Designing a minibinder against a Leucoagaricus retropepsin domain

The binder covers a patch of strands, loops and a short helix on the retropepsin domain-containing protein of Leucoagaricus sp. SymC.cos. Greasy side chains lie there among charged groups and exposed backbone.

Target: MATLRVIPVLINKVCEEEALLDSGSQIVSMSCEAASACKITWDPELTINMQSANGQITKTCSLAKNIPFIFGNVTIHLQVHVMEQAPYRVLLGRPCNVITESQITNSTEGHQFISITDPNTGEHVSLSTYL

Starting binder: DEREKIEEELYEIYDFFADNGASKKNLEKAKKEIEKIAKNESKKEARKGKYEIYQFLSDQSVKDPGFILKI

Structure prediction before any mutation:
Amino acid sequence: MATLRVIPVLINKVCEEEALLDSGSQIVSMSCEAASACKITWDPELTINMQSANGQITKTCSLAKNIPFIFGNVTIHLQVHVMEQAPYRVLLGRPCNVITESQITNSTEGHQFISITDPNTGEHVSLSTYL
Amino acid sequence: DEREKIEEELYEIYDFFADNGASKKNLEKAKKEIEKIAKNESKKEARKGKYEIYQFLSDQSVKDPGFILKI
């Protein structure tokens, strides 16, 4: 029911995207279209088996390694699963939350912020999220 | 307890890869590193450690034919 919120991110030093925040996802992923637009390369023969809830296994996901993501003034490098079929361009799942120690705060006026910590410097930043 | 809190966060990454078929060899290496990191009880080292463990397991698991990403 609740709509996922987005934050602005600069990906691979070239691409401004609105990335979906989804702590229910176990991965950081991008559609092939978004990854290509961001000049990300991946090995199409390095595929990963994916298993849906009904048990069906397909080979659809490839890994793009060490891709820089910039949030405000914080840079982290993420392992990106490139998805052949995705209903979104960029999704930031649990690994991003854990690495940045992210926390969500909501104001009494309905604004939402995500607080993240730079894993290299310990610097904290706060970013507004959007619907 | 700071050690337990750090372990919980690091084992979240470990458990994801274990549940998806990461090899015992790579999981054992990650477990040893998690224990070392948690023992320091340092938030700075834990943040760096989370990053390193995530990247290690991700990089190694794509090479494993038994690794199946569950979604």

The binder meets this patch with helix 1, helix 3 and a C-terminal tail. All structures and outcomes here are computed, not measured. Every mutation is in the binder, and each variant is built on and compared with the best design so far.

1. What would you expect S58T with Q60E to do to binding? Result: probably nothing. In helix 3, T58 keeps serine's contact with target Q79 and also reaches L63, while position 60 makes no steady contact either way. Elsewhere, small gains accompany small losses. The starting design stays.

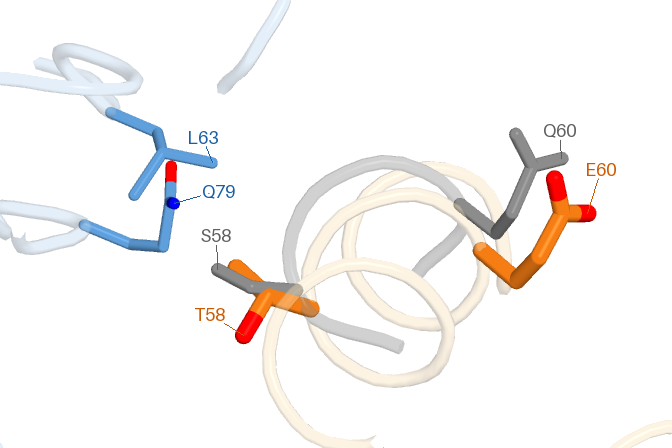
S58T and Q60E with target L63 and Q79; in close-ups, old side chains are gray, new ones orange and target residues blue. Dashes in these pictures mark polar contacts in a single prediction; the text goes by what most predictions agree on, which may be fewer bonds.

2. Do K50I, Y54A and K70M together weaken or strengthen the association? Result: they are predicted to weaken it, and no reliable pose emerges. K50 pairs with target E101, and Y54 lies against L78, Q79, P95 and I99, while K70 only grazes Q51. Losing the charge and the ring plausibly hurts, though neither is tested alone.

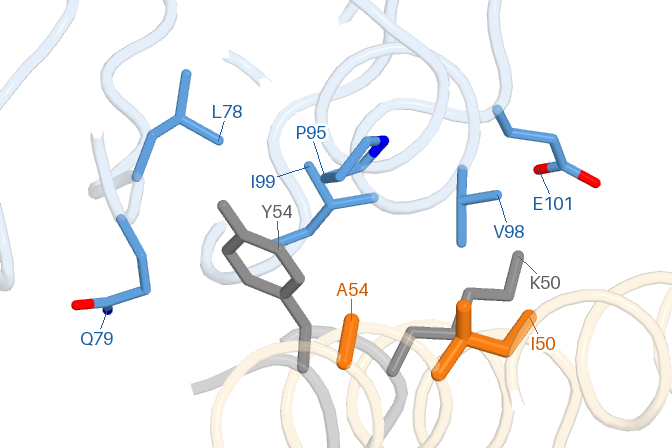
Y54A and K50I with target L78, Q79, P95, V98, I99 and E101.

3. Is K48E with F67T predicted to be an improvement? Result: no, a step backward, with an uncertain pose. K48 only brushes target P119 and N120, and F67 in the tail brushes I48 and N49. Such light contacts do not explain the loss.

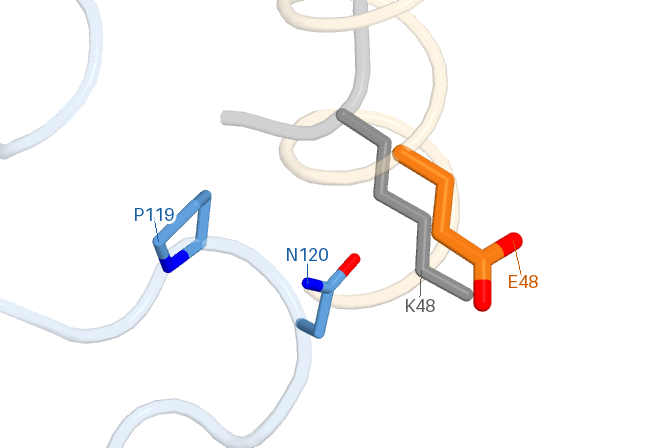
K48E with target P119 and N120.

4. How should Y51N, S58L and V62M together rank? Result: below the best design so far, with no dependable predicted pose. Y51 hydrogen-bonds to target H77 and rests on I99, a reach asparagine probably lacks. The larger residues at 58 and 62 might also crowd target Q79, I48 and L63.

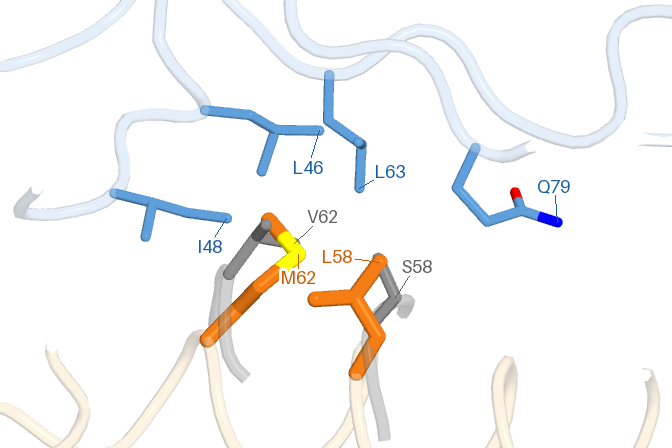
V62M and S58L with target L46, I48, L63 and Q79.

5. Would R47A with K50E be a step backward? Result: yes, predicted binding worsens and the placement becomes doubtful. Both original residues form salt bridges with target E101. The variant removes one positive charge and reverses the other, probably turning attraction into repulsion.

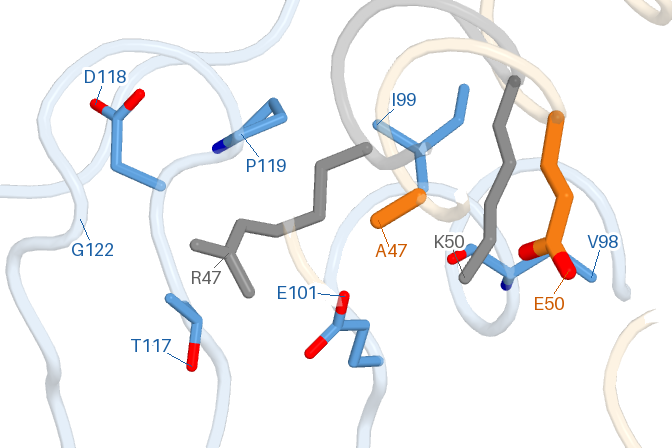
R47A and K50E with target V98, I99, E101, T117 and P119.

6. Does E9R with S61A bind more tightly or more loosely? Result: neither, by prediction. E9 in helix 1 sits near the like charge of target E101, but arginine finds no steady partner in its place. Position 61 has none before or after. The starting design remains.

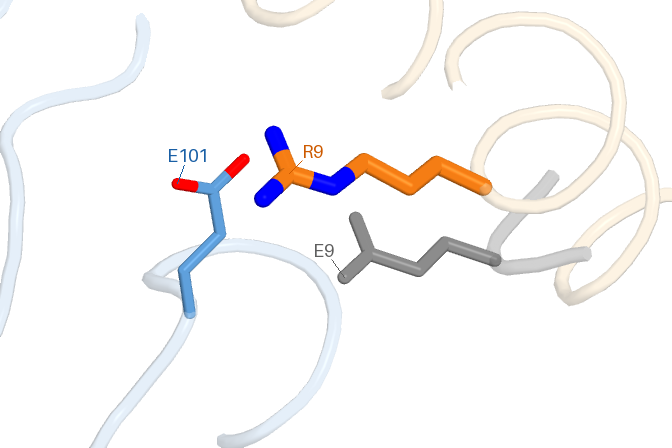
E9R with target E101.

7. What might R47E with L69G do to binding? Result: probably weaken it, though the pose is unresolved. R47E puts an acid by target E101. L69 nestles among target I27, I48, M50 and H81 while its backbone bonds to N49 and Q51; glycine would remove that side chain and could loosen the tail.

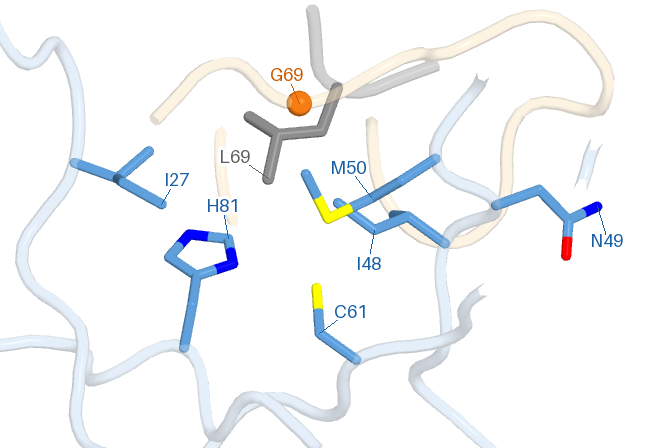
L69G with target I27, I48, N49, M50 and H81.

8. Does Y54N with I68Y weaken or strengthen the association? Result: it is predicted to weaken it, leaving no trustworthy pose. Asparagine is unlikely to cover target L78, P95 and I99 as Y54 does. Tyrosine might also fit poorly where I68 meets target N49, M50 and Q51.

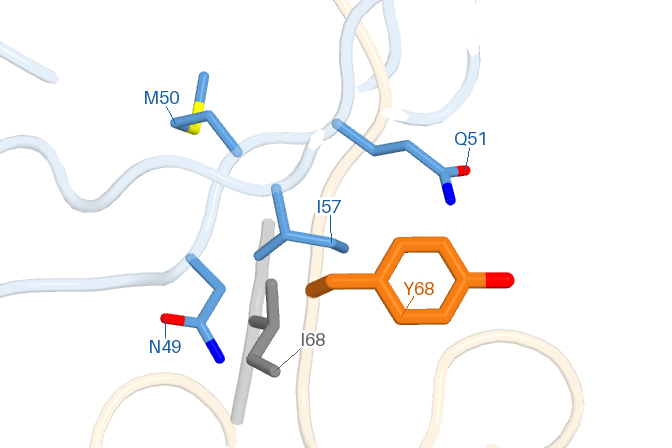
I68Y with target N49, M50, Q51 and I57.

9. Are R47N, K48I and Q55M together predicted to be an improvement? Result: no, a step backward, without a settled pose. The new side chains cannot reproduce R47's salt bridge to target E101 or Q55's hydrogen bond to N66. K48 has little contact to lose.

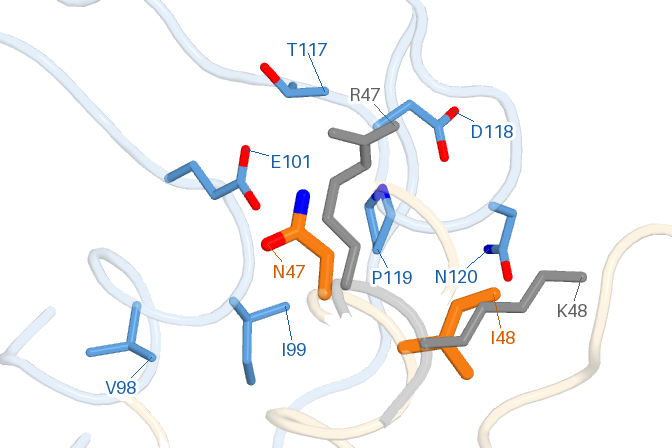
R47N and K48I, laid onto the earlier design's pose, near target E101, P119 and N120.

10. How should L10F with E12T rank? Result: level with the best design so far, in the prediction. Position 10 makes no steady contact. T12 trades a salt bridge with target R94 for contact with V98, which binder K50 stops packing against. The bridge seems replaceable, but the variant is not kept.

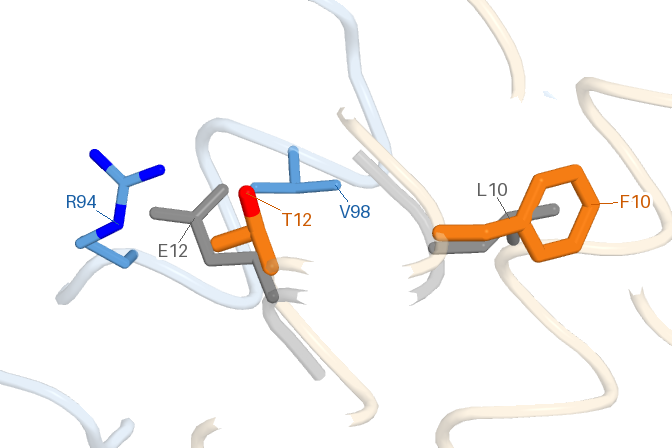
E12T and L10F with target R94 and V98.

11. Would Q55H, D59N and I68T together be a step backward? Result: no, a large predicted step forward, and all three are carried on. H55 keeps the hydrogen bond to target N66, adds bonds to Q79 and the H77 backbone, and lays its ring against H77, L78 and Q79. N59 still touches target K65, while T68 retains N49 and Q51 but loses M50. Histidine's mix of flat surface and polar atoms is a plausible explanation, but it is not isolated.

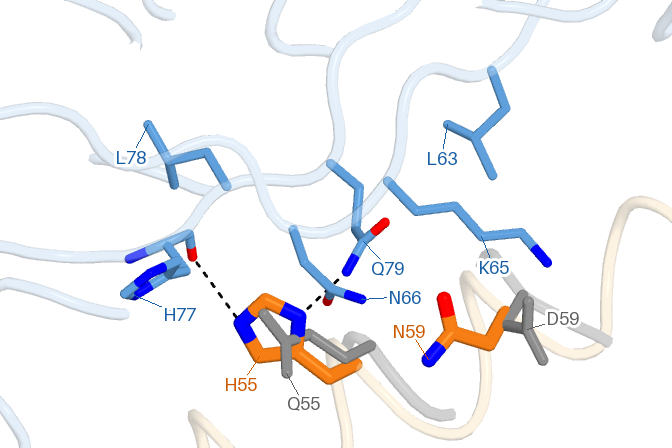
Q55H and D59N with target K65, N66, H77, L78 and Q79.

12. Does E12Y with K70Q bind more tightly or more loosely? Result: it is predicted to bind about as well, and is not kept. Y12 swaps the salt bridge with target R94 for contact with V98, as threonine did. Q70 reaches target Q26 and adds a hydrogen bond through the backbone, without evident net benefit.

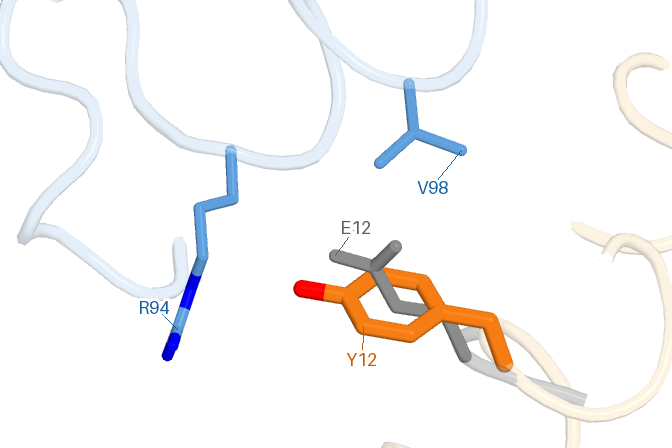
E12Y with target R94 and V98.

13. What would you expect from I13M with F16H? Result: probably much weaker binding, with no convincing pose. I13 rests on target V98 and F16 on Q26. A more flexible chain and a more polar ring may support helix 1 less well, against the target or within the binder.

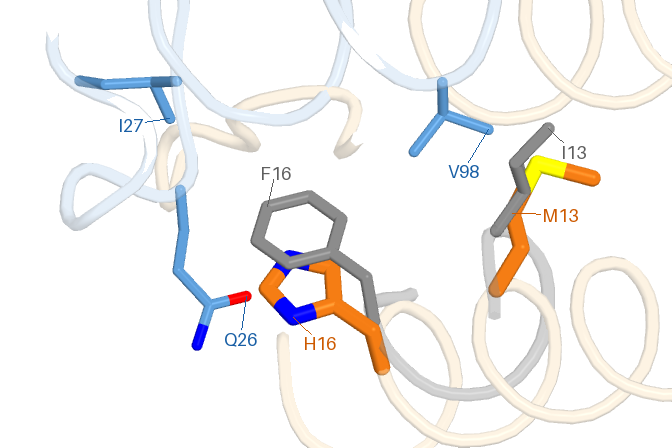
F16H and I13M, laid onto the earlier design's pose, with target Q26, I27 and V98.

14. Does Y54H with N59W weaken or strengthen the association? Result: it greatly weakens predicted binding. H54 keeps only target P95, losing L78, Q79 and I99. W59 spreads from target K65 onto L46 and L63, but binder E12 loses its bridge to R94 and K50 its bond to the V98 backbone. Added bulk apparently cannot replace the tyrosine, and may itself disturb the fit.

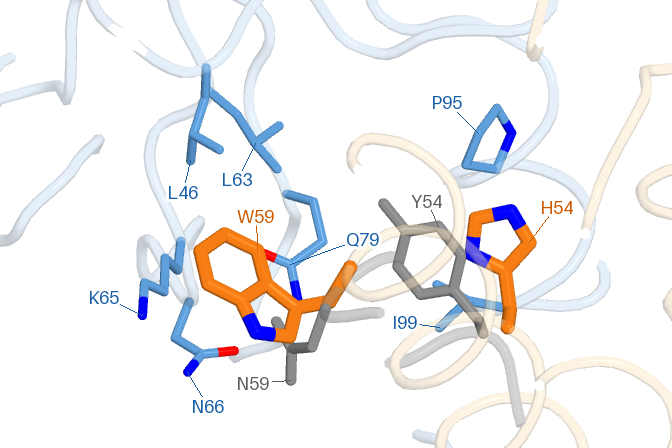
Y54H and N59W with target L46, L63, K65, Q79, P95 and I99.

15. Is E9Q with S61A predicted to be an improvement? Result: yes, and both are kept. Q9 removes the like charge near target E101 and settles against V98, while A61 gives up a faint touch on I48. Arginine also removed the acid, without benefit, in variant 6, so glutamine's fit or the intervening mutations may matter.

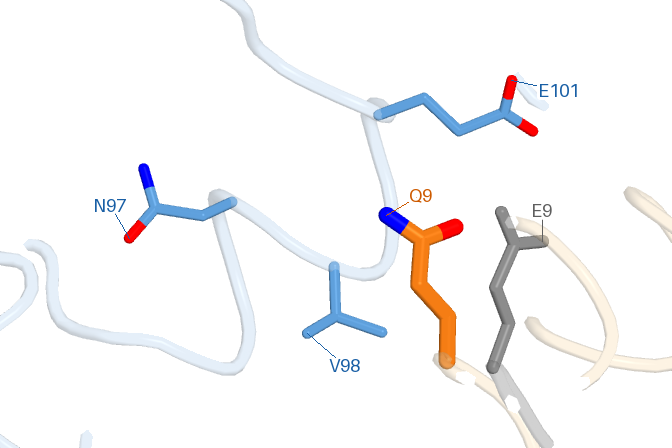
E9Q with target N97, V98 and E101.

16. How should S58T with V62A rank? Result: above the best design so far in predicted binding, and both are kept. T58 loses serine's hydrogen bond to target Q79 but packs against Q79 and L63. A62 still touches target L46 and I48. The smaller residue may let helix 3 sit more comfortably; S58T brought no gain in variant 1, with a different partner and background.

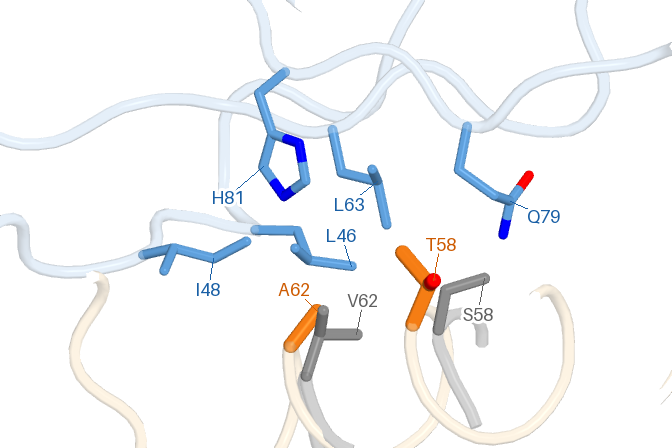
V62A and S58T with target L46, I48, L63 and Q79.

The best design overall carries E9Q, Q55H, S58T, D59N, S61A, V62A and I68T. Its interface is confidently modelled, and it is predicted to bind far better than the start.

Final binder: DEREKIEEQLYEIYDFFADNGASKKNLEKAKKEIEKIAKNESKKEARKGKYEIYHFLTNQAAKDPGFTLKI

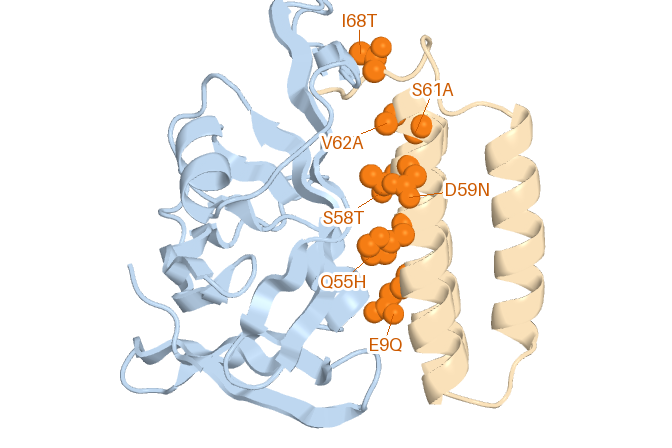
The final complex, with the target pale blue, the binder pale orange and changed side chains as orange spheres.

So what does this target want? Since mutations came in groups, the lessons are inferences. The predictions favor positive charges at binder 47 and 50 facing target E101, and tyrosines at 51 and 54 covering target H77, L78, P95 and I99. They favor histidine at 55 and asparagine at 59 to bond with target Q79, small residues at 58 and 62, and neutral glutamine at 9.

The best design also keeps hydrophobic I13 and F16 in helix 1, and a tail with T68, a tucked-in L69 and backbone bonds to target N49 and Q51. Binder positions 10, 12, 60 and 61 appear tolerant. The predictions argue against acids facing target E101, shrinking binder Y51, Y54 or L69, and adding bulk at 58, 59, 62 or 68.